A nanobody against a PadR-like transcriptional regulator

Our target is a transcriptional regulator of the PadR-like family, from the Terrabacteria group, and the sequence we use may be just one domain of it. The site has two parts: a helical surface, and a loop that leads into a strand. Our binder is a nanobody of 123 residues.

Target sequence: MNTQFKKGIIELCVLKIVSNKDMYGFEVIENISKEIAVNENTIYPILRRLTKQDFFETYTESMSIGAPRKYYKITDTGLTHLHEAEVEWSSFLESVSRVLGGHSYEN

Starting nanobody: DVQLVESGGGLVQPGGSLRLSCAASGFTFSTYDMGWFRQAPGKEREFIGGITGKDGTTYYAVSVKGRFTISRDNSKNTLYLQMNSLRPEDTAVYYCAATDDDGLFVPGSMDYWGQGTLVTVSS

Predicted starting complex, target first:
Amino acid sequence: MNTQFKKGIIELCVLKIVSNKDMYGFEVIENISKEIAVNENTIYPILRRLTKQDFFETYTESMSIGAPRKYYKITDTGLTHLHEAEVEWSSFLESVSRVLGGHSYEN
Amino acid sequence: DVQLVESGGGLVQPGGSLRLSCAASGFTFSTYDMGWFRQAPGKEREFIGGITGKDGTTYYAVSVKGRFTISRDNSKNTLYLQMNSLRPEDTAVYYCAATDDDGLFVPGSMDYWGQGTLVTVSS
Repeated sequence: MNTQFKKGIIELCVLKIVSNKDMYGFEVIENISKEIAVNENTIYPILRRLTKQDFFETYTESMSIGAPRKYYKITDTGLTHLHEAEVEWSSFLESVSRVLGGHSYEN
Repeated sequence: DVQLVESGGGLVQPGGSLRLSCAASGFTFSTYDMGWFRQAPGKEREFIGGITGKDGTTYYAVSVKGRFTISRDNSKNTLYLQMNSLRPEDTAVYYCAATDDDGLFVPGSMDYWGQGTLVTVSS
């Protein structure tokens, strides 16, 4: 699968997961890893890019131990983008399913 | 080119002290968050301590809190780690790392890494 195409799909998954609740980076990795193999080298650049695009905002929660936790929260701009991307993606997948599983050529 | 060069590693006895330095070049040192990480053989890199560029706030792993002190000198573009009361389990390669992703001290978010300096704590 094309790396850029896979990255765009993982970005959509990150937007969706964070839209359900505010998360720190490890939580995002854990949730997506249930279905798609990802690691911190994949997820943290995505979180940084989505935040720079104003799709996420962040806040920091001090921990009693270790480094502080940086939480990501979806913005109104991010929610709009997510909704549009979900509609486009669903429509694309339906079309692909019809091509691959519909009136396939038989010889 | 960005460079992070660690120095000051060596062999030290349990209970001893060692001071590590990390000389930085090729980026605006004062605006970057800096961290120390270590990696023992067969283990993943672990966070030791970090210091923000913004306001100099420091953070420490529980395993080193009270024994290690992180500091920075922006006039010399240098990060320091003072290690006191060293234990055999502190034996590792120590890495300096830098990021401009504010307040985030995880290996996957670091933009630059040094090559490491070995610290051995043994009698």

Every structure and binding effect here, however plausible, is computed rather than measured. Numbering runs sequentially along each chain, without an antibody scheme.

At the start, the binder's CDR3 meets target Glu40, Tyr44 and Arg48 on the helical surface and Lys70 on the strand. CDR2 and the framework meet the target's loop, from Ile65 to Pro68. Each variant is made from the running best and compared with it.

1. We begin with Gly108Ala, in CDR3. Put simply, it is predicted to make this binder stick to the target much more tightly. The glycine makes a backbone hydrogen bond to target Glu40, whereas the alanine rests against both Glu40 and Tyr44, and binder Ser109 gives up its contact with that tyrosine. The added methyl probably fills a small space against the helix, and it may also steady CDR3. This variant becomes the running best.

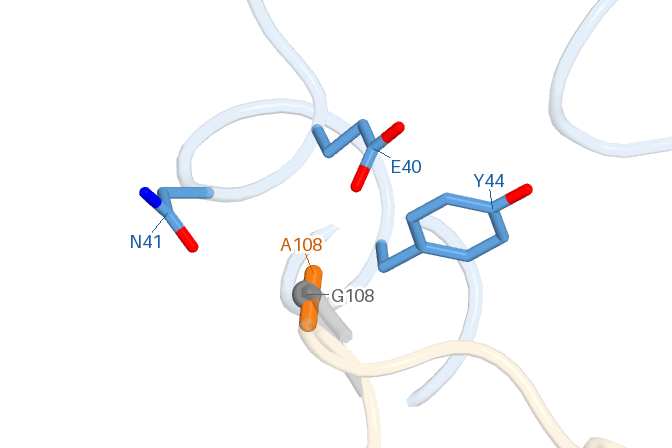
Gly108Ala beside target Glu40, Asn41 and Tyr44, with the old side chain in gray, the new one in orange and target residues in blue. These views use one predicted model apiece and draw its polar contacts as dashes; some don't hold up in repeat predictions, and the text doesn't count them.

2. Introducing Phe105Leu, also in CDR3, is predicted to lower binding to the target. Both side chains lie against Pro68 in the target's loop, so the partner stays the same. A flat aromatic face often stacks well on a proline ring, and leucine may simply cover it less well. We keep the phenylalanine.

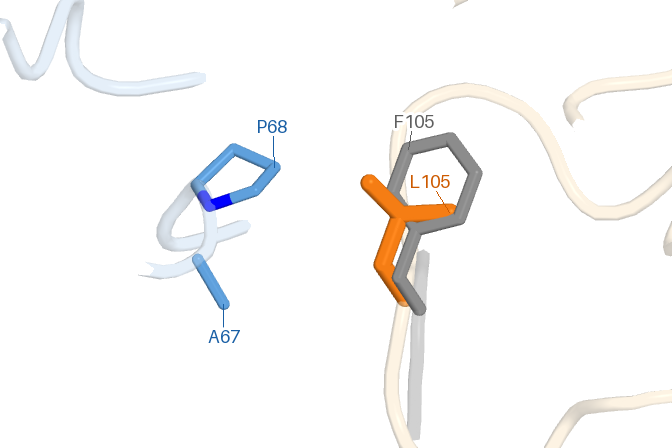
Phe105Leu, shown with target Ala67 and Pro68.

3. For the Gly103Phe variant, we'd expect binding to be far weaker than the running best's. This CDR3 glycine only grazes target Pro68 and Lys70. With phenylalanine, a backbone hydrogen bond to Lys70 forms, but the binder shifts on the target. Binder Phe47, Tyr59 and Val62 pick up contacts with target Pro68, Thr60 and Ser64, respectively. Meanwhile, binder Tyr60 loses its backbone hydrogen bond with target Gly66, and binder Asp100 and Asp101 lose their salt bridges to target Arg48 and Lys70. There seems to be no room for a ring in the original arrangement, so glycine stays.

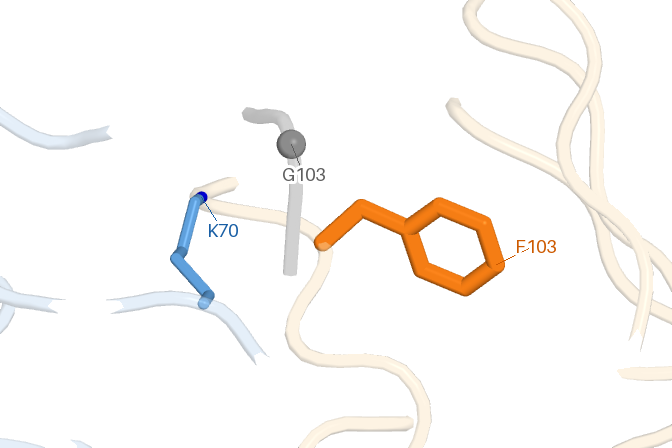
Gly103Phe near target Lys70, with the old binder laid onto the new pose.

4. Leu104Ile, at the next CDR3 position, is expected to weaken binding. Either residue sits against target Tyr44 and Lys70, so the contacts alone don't explain the loss. The two are equal in size, but isoleucine branches closer to the backbone, which suggests that shape matters where the target's helix and strand come together.

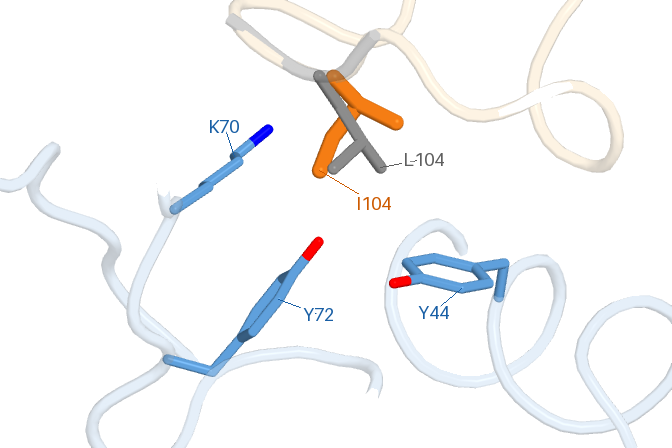
Leu104Ile among target Tyr44, Lys70 and Tyr72.

5. When introduced into this binder, Asp100Tyr severely impairs predicted binding. The aspartate, in CDR3, forms a salt bridge with target Arg48. With tyrosine, the binder cannot be placed reliably, so we have no new contacts to trust. The edit both removes a charge and adds a bulky ring, and this variant alone cannot separate the two effects.

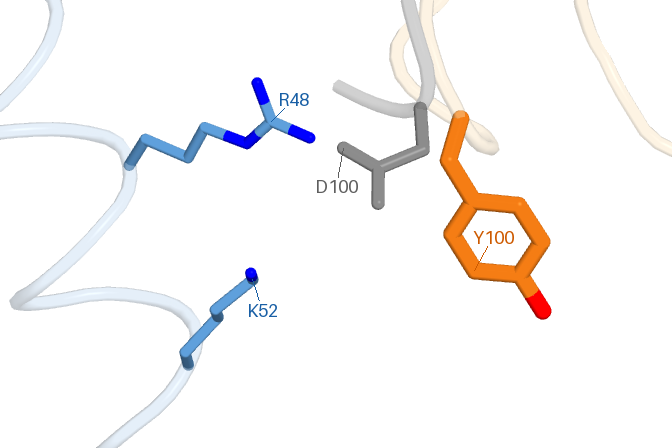
Asp100Tyr, with target Arg48 and Lys52 drawn.

6. Introduced into the running best, Leu104Pro produces a large loss in computed binding. Proline still touches target Tyr44 and Lys70, as leucine does. Elsewhere, binder Asp100 gains a salt bridge to target Lys52, while the backbone hydrogen bond between binder Tyr60 and target Gly66 disappears. Proline restricts the backbone, so it may reshape CDR3 enough to disturb the framework's hold on the target's loop.

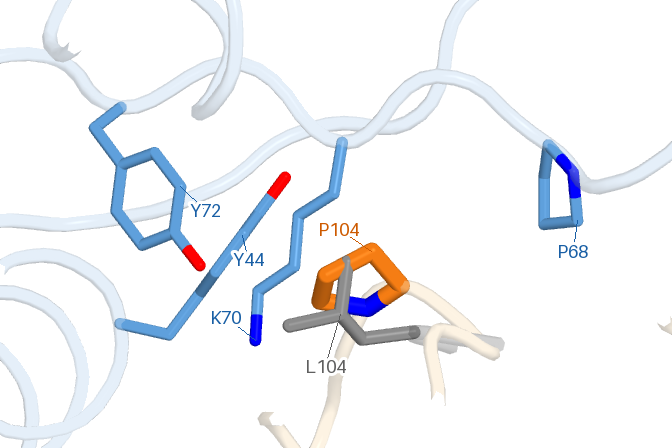
Leu104Pro alongside target Tyr44, Pro68, Lys70 and Tyr72.

7. Put simply, Thr99Glu is predicted to make this binder stick far less tightly. The threonine, early in CDR3, only brushes target Arg48. You might picture a glutamate pairing with that arginine, but no dependable bound arrangement emerges. Perhaps the threonine supports the shape of CDR3 in a way that a longer, charged side chain cannot, though the contacts don't tell us.

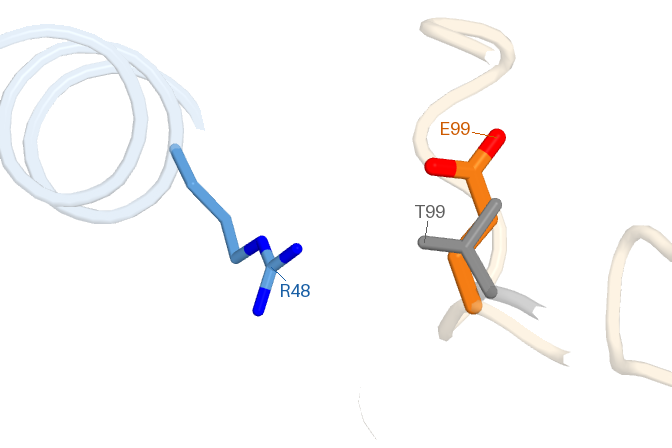
Thr99Glu and target Arg48.

8. Introducing Asp100Ile should, by prediction, leave binding roughly intact. The aspartate's salt bridge goes, and isoleucine hardly reaches target Arg48. However, binder Asp101 switches its salt bridge from target Lys70 to Arg48, and binder Ser109 adds a backbone hydrogen bond to that arginine. The neighbours appear to compensate, so tyrosine's trouble at this position more likely comes from its bulk or shape than from the missing charge. With no clear gain, we keep the aspartate.

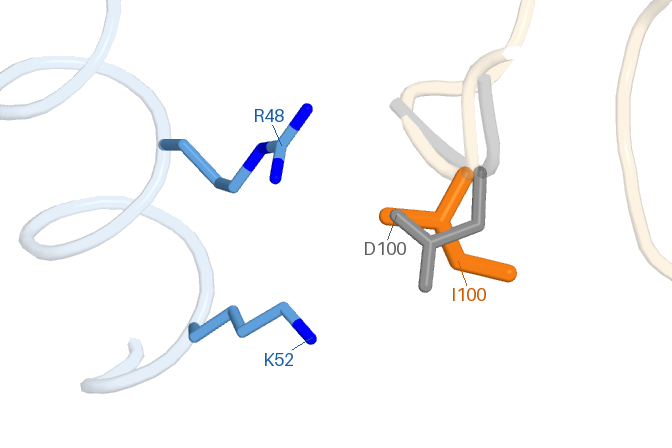
Asp100Ile, shown with target Arg48 and Lys52.

9. For the Asp102Lys variant, we'd expect binding to be stronger than the running best's. This CDR3 position makes a backbone hydrogen bond to target Lys70 both before and after, and binder Asp100 loses its salt bridge with target Arg48. Those contacts don't account for the gain. One possibility is that breaking up three consecutive aspartates eases repulsion within CDR3. The running best now carries Asp102Lys/Gly108Ala.

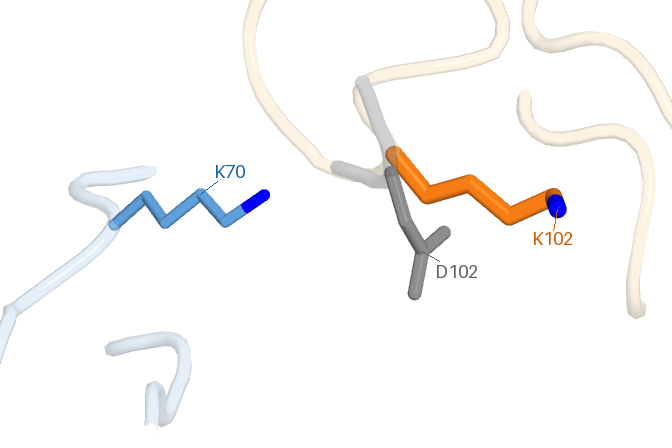
Asp102Lys beside target Lys70.

10. Phe105Trp is expected to leave binding about as it is. Tryptophan lies against target Pro68, just as phenylalanine does. Taken with the leucine variant, this suggests that an aromatic face suits the proline and that a larger one adds little. The edit is not carried forward.

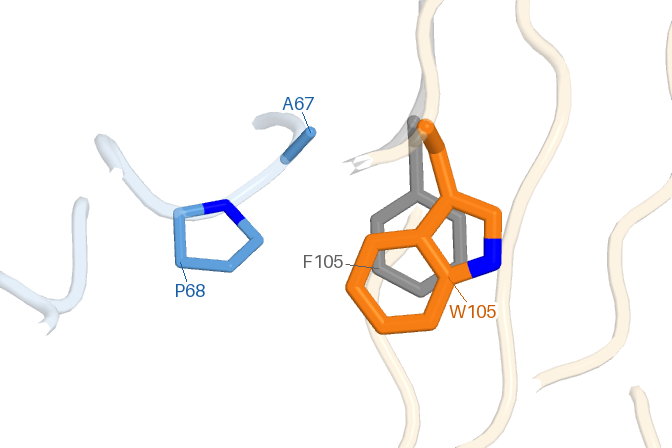
Phe105Trp next to target Ala67 and Pro68.

11. When introduced into CDR2, Tyr59Gly greatly impairs modelled binding. The tyrosine presses against target Pro68, while glycine keeps no stable contact with the target. Binder Phe47, in the framework, also loses touch with target Gly66. Removing the ring seems to loosen the broader surface that holds the target's loop.

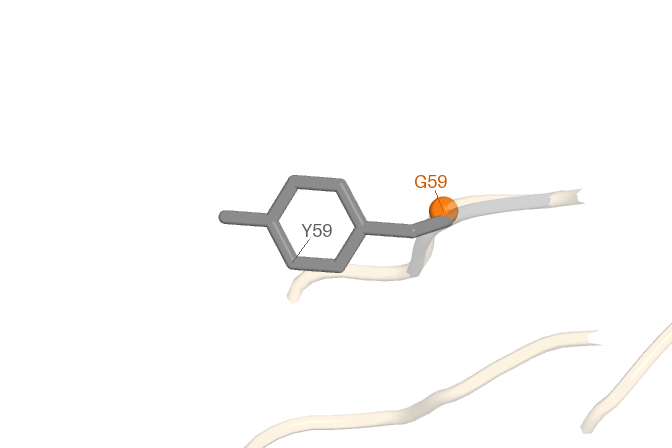
Tyr59Gly, with the old binder laid onto the new pose and no target residue close enough to be drawn.

12. Introduced into the running best, Asp111Trp produces a loss in predicted binding. The aspartate, late in CDR3, forms a salt bridge with target Arg48, and tryptophan leans against that arginine instead. Binder Asp100 regains its own bridge to Arg48, while binder Asp101 stops packing there. An aromatic ring can pair well with arginine, but this position appears to be better served by a negative charge.

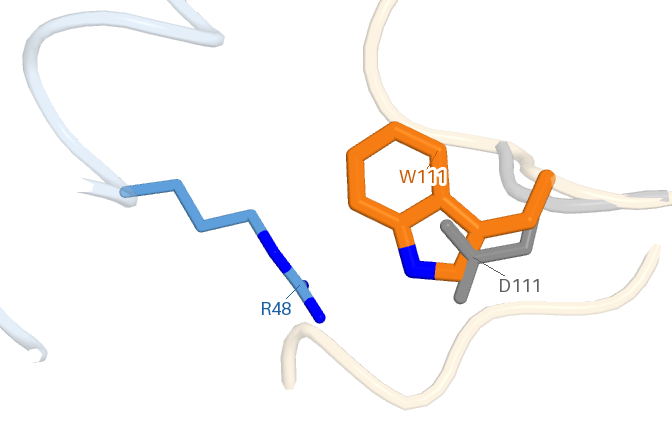
Asp111Trp beside target Arg48.

13. Put simply, Tyr59Ala is expected to make the binder hold the target much less tightly. Alanine still reaches target Pro68, the tyrosine's partner, yet it suffers a large loss just as glycine does. Touching the proline is apparently not enough, and the broad surface of the tyrosine is probably what counts.

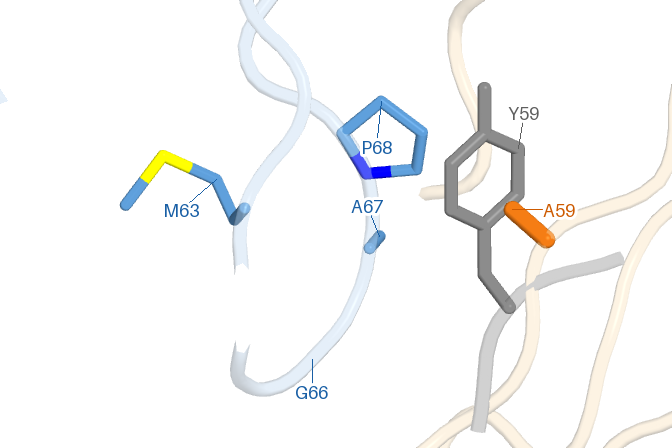
Tyr59Ala with target Met63, Gly66, Ala67 and Pro68.

14. Introducing Ala108Gly is predicted to lower binding to the target. In the running best, the alanine nestles against target Glu40, Asn41 and Tyr44, and returning to glycine trades that for a backbone hydrogen bond to Glu40. The effect is less pronounced than in the first variant, but it again favors the methyl group, this time with binder Lys102 in place.

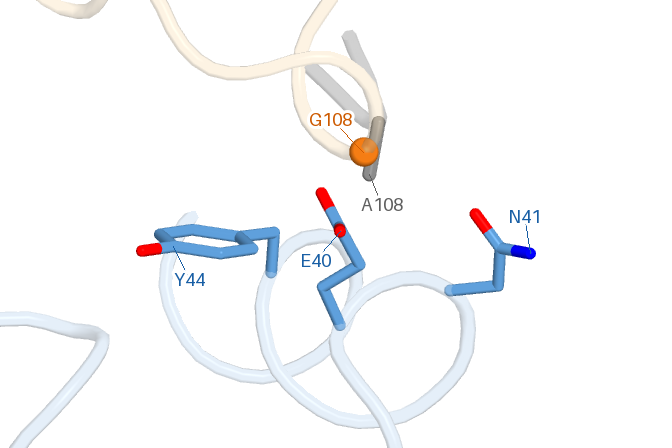
Ala108Gly near target Glu40, Asn41 and Tyr44.

15. For the Val106Arg variant, we'd expect binding to be weaker than the running best's. The valine, in CDR3, sits against target Tyr44. Arginine keeps that contact and adds a salt bridge to target Glu40, so the contacts offer no obvious reason for a loss. The cost of ordering a long side chain and drawing its charge out of water may outweigh the new pairing.

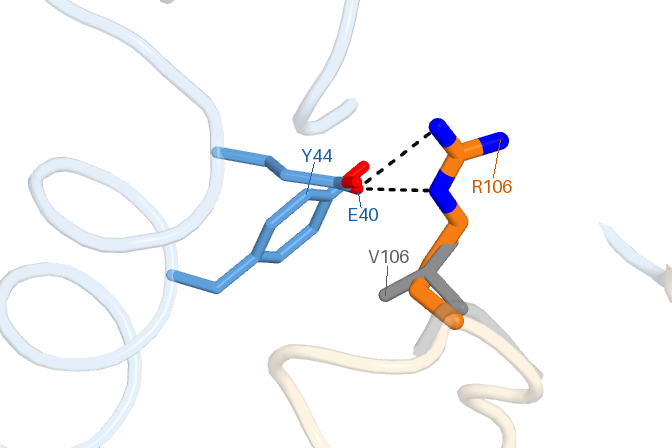
Val106Arg, shown with target Glu40 and Tyr44.

16. Leu104Arg is expected to weaken binding sharply. Leucine rests on target Tyr44 and Lys70, whereas arginine leaves the binder's placement uncertain. A positive charge beside Lys70 may be unwelcome. Since uncharged isoleucine and proline also lose ground, the broader inference is that this spot favors a nonpolar side chain with leucine's particular shape.

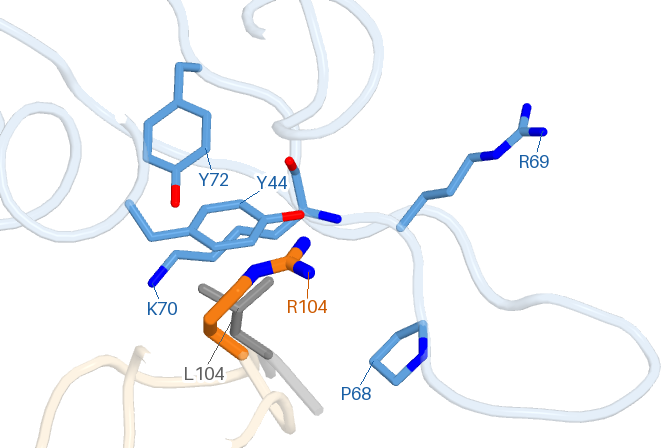
Leu104Arg among target Tyr44, Pro68, Arg69, Lys70 and Tyr72.

The best design overall is therefore Asp102Lys/Gly108Ala. It is predicted to bind far better than the starting nanobody, and its interface is modelled with confidence.

Final nanobody: DVQLVESGGGLVQPGGSLRLSCAASGFTFSTYDMGWFRQAPGKEREFIGGITGKDGTTYYAVSVKGRFTISRDNSKNTLYLQMNSLRPEDTAVYYCAATDDKGLFVPASMDYWGQGTLVTVSS

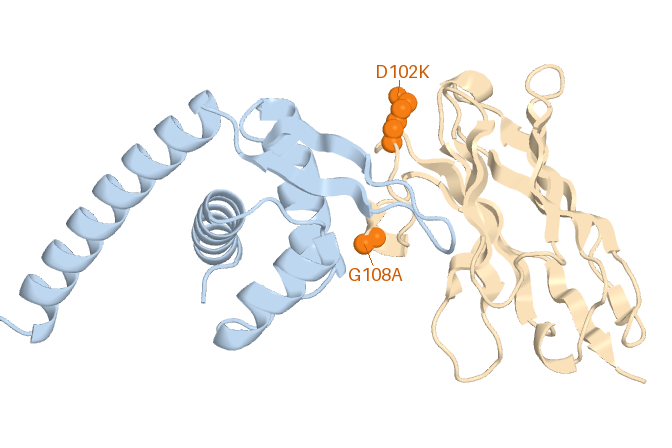
The whole final complex, with the target in pale blue, the binder in pale orange and the side chains from Asp102Lys/Gly108Ala as orange spheres.

So what does this target want from a binder? Around target Tyr44, the predictions favor closely fitting nonpolar side chains from CDR3: leucine at 104, valine at 106 and alanine at 108. Around target Pro68, they favor aromatic rings, with tyrosine at binder position 59 and phenylalanine or tryptophan at 105. The binder's framework holds the adjoining stretch of that loop through Phe47, Val62, Lys65 and the backbone of Tyr60, although no variant tests those positions directly.

Toward target Arg48 and Lys70, the predictions favor well-placed charges. In the final model, binder Asp111 pairs with the arginine and binder Asp101 with the lysine. The charge at binder position 100 appears dispensable, and position 102, which bonds through the backbone, does better with lysine than with aspartate.

Finally, the predictions argue against bulky rings at binder positions 100, 103 and 111, glutamate at 99, arginine at 104 or 106, isoleucine or proline at 104, and trimming the side chains at 59, 105 or 108. They favor a binder that keeps its aromatic cover on the target's loop and fits snugly against the helix.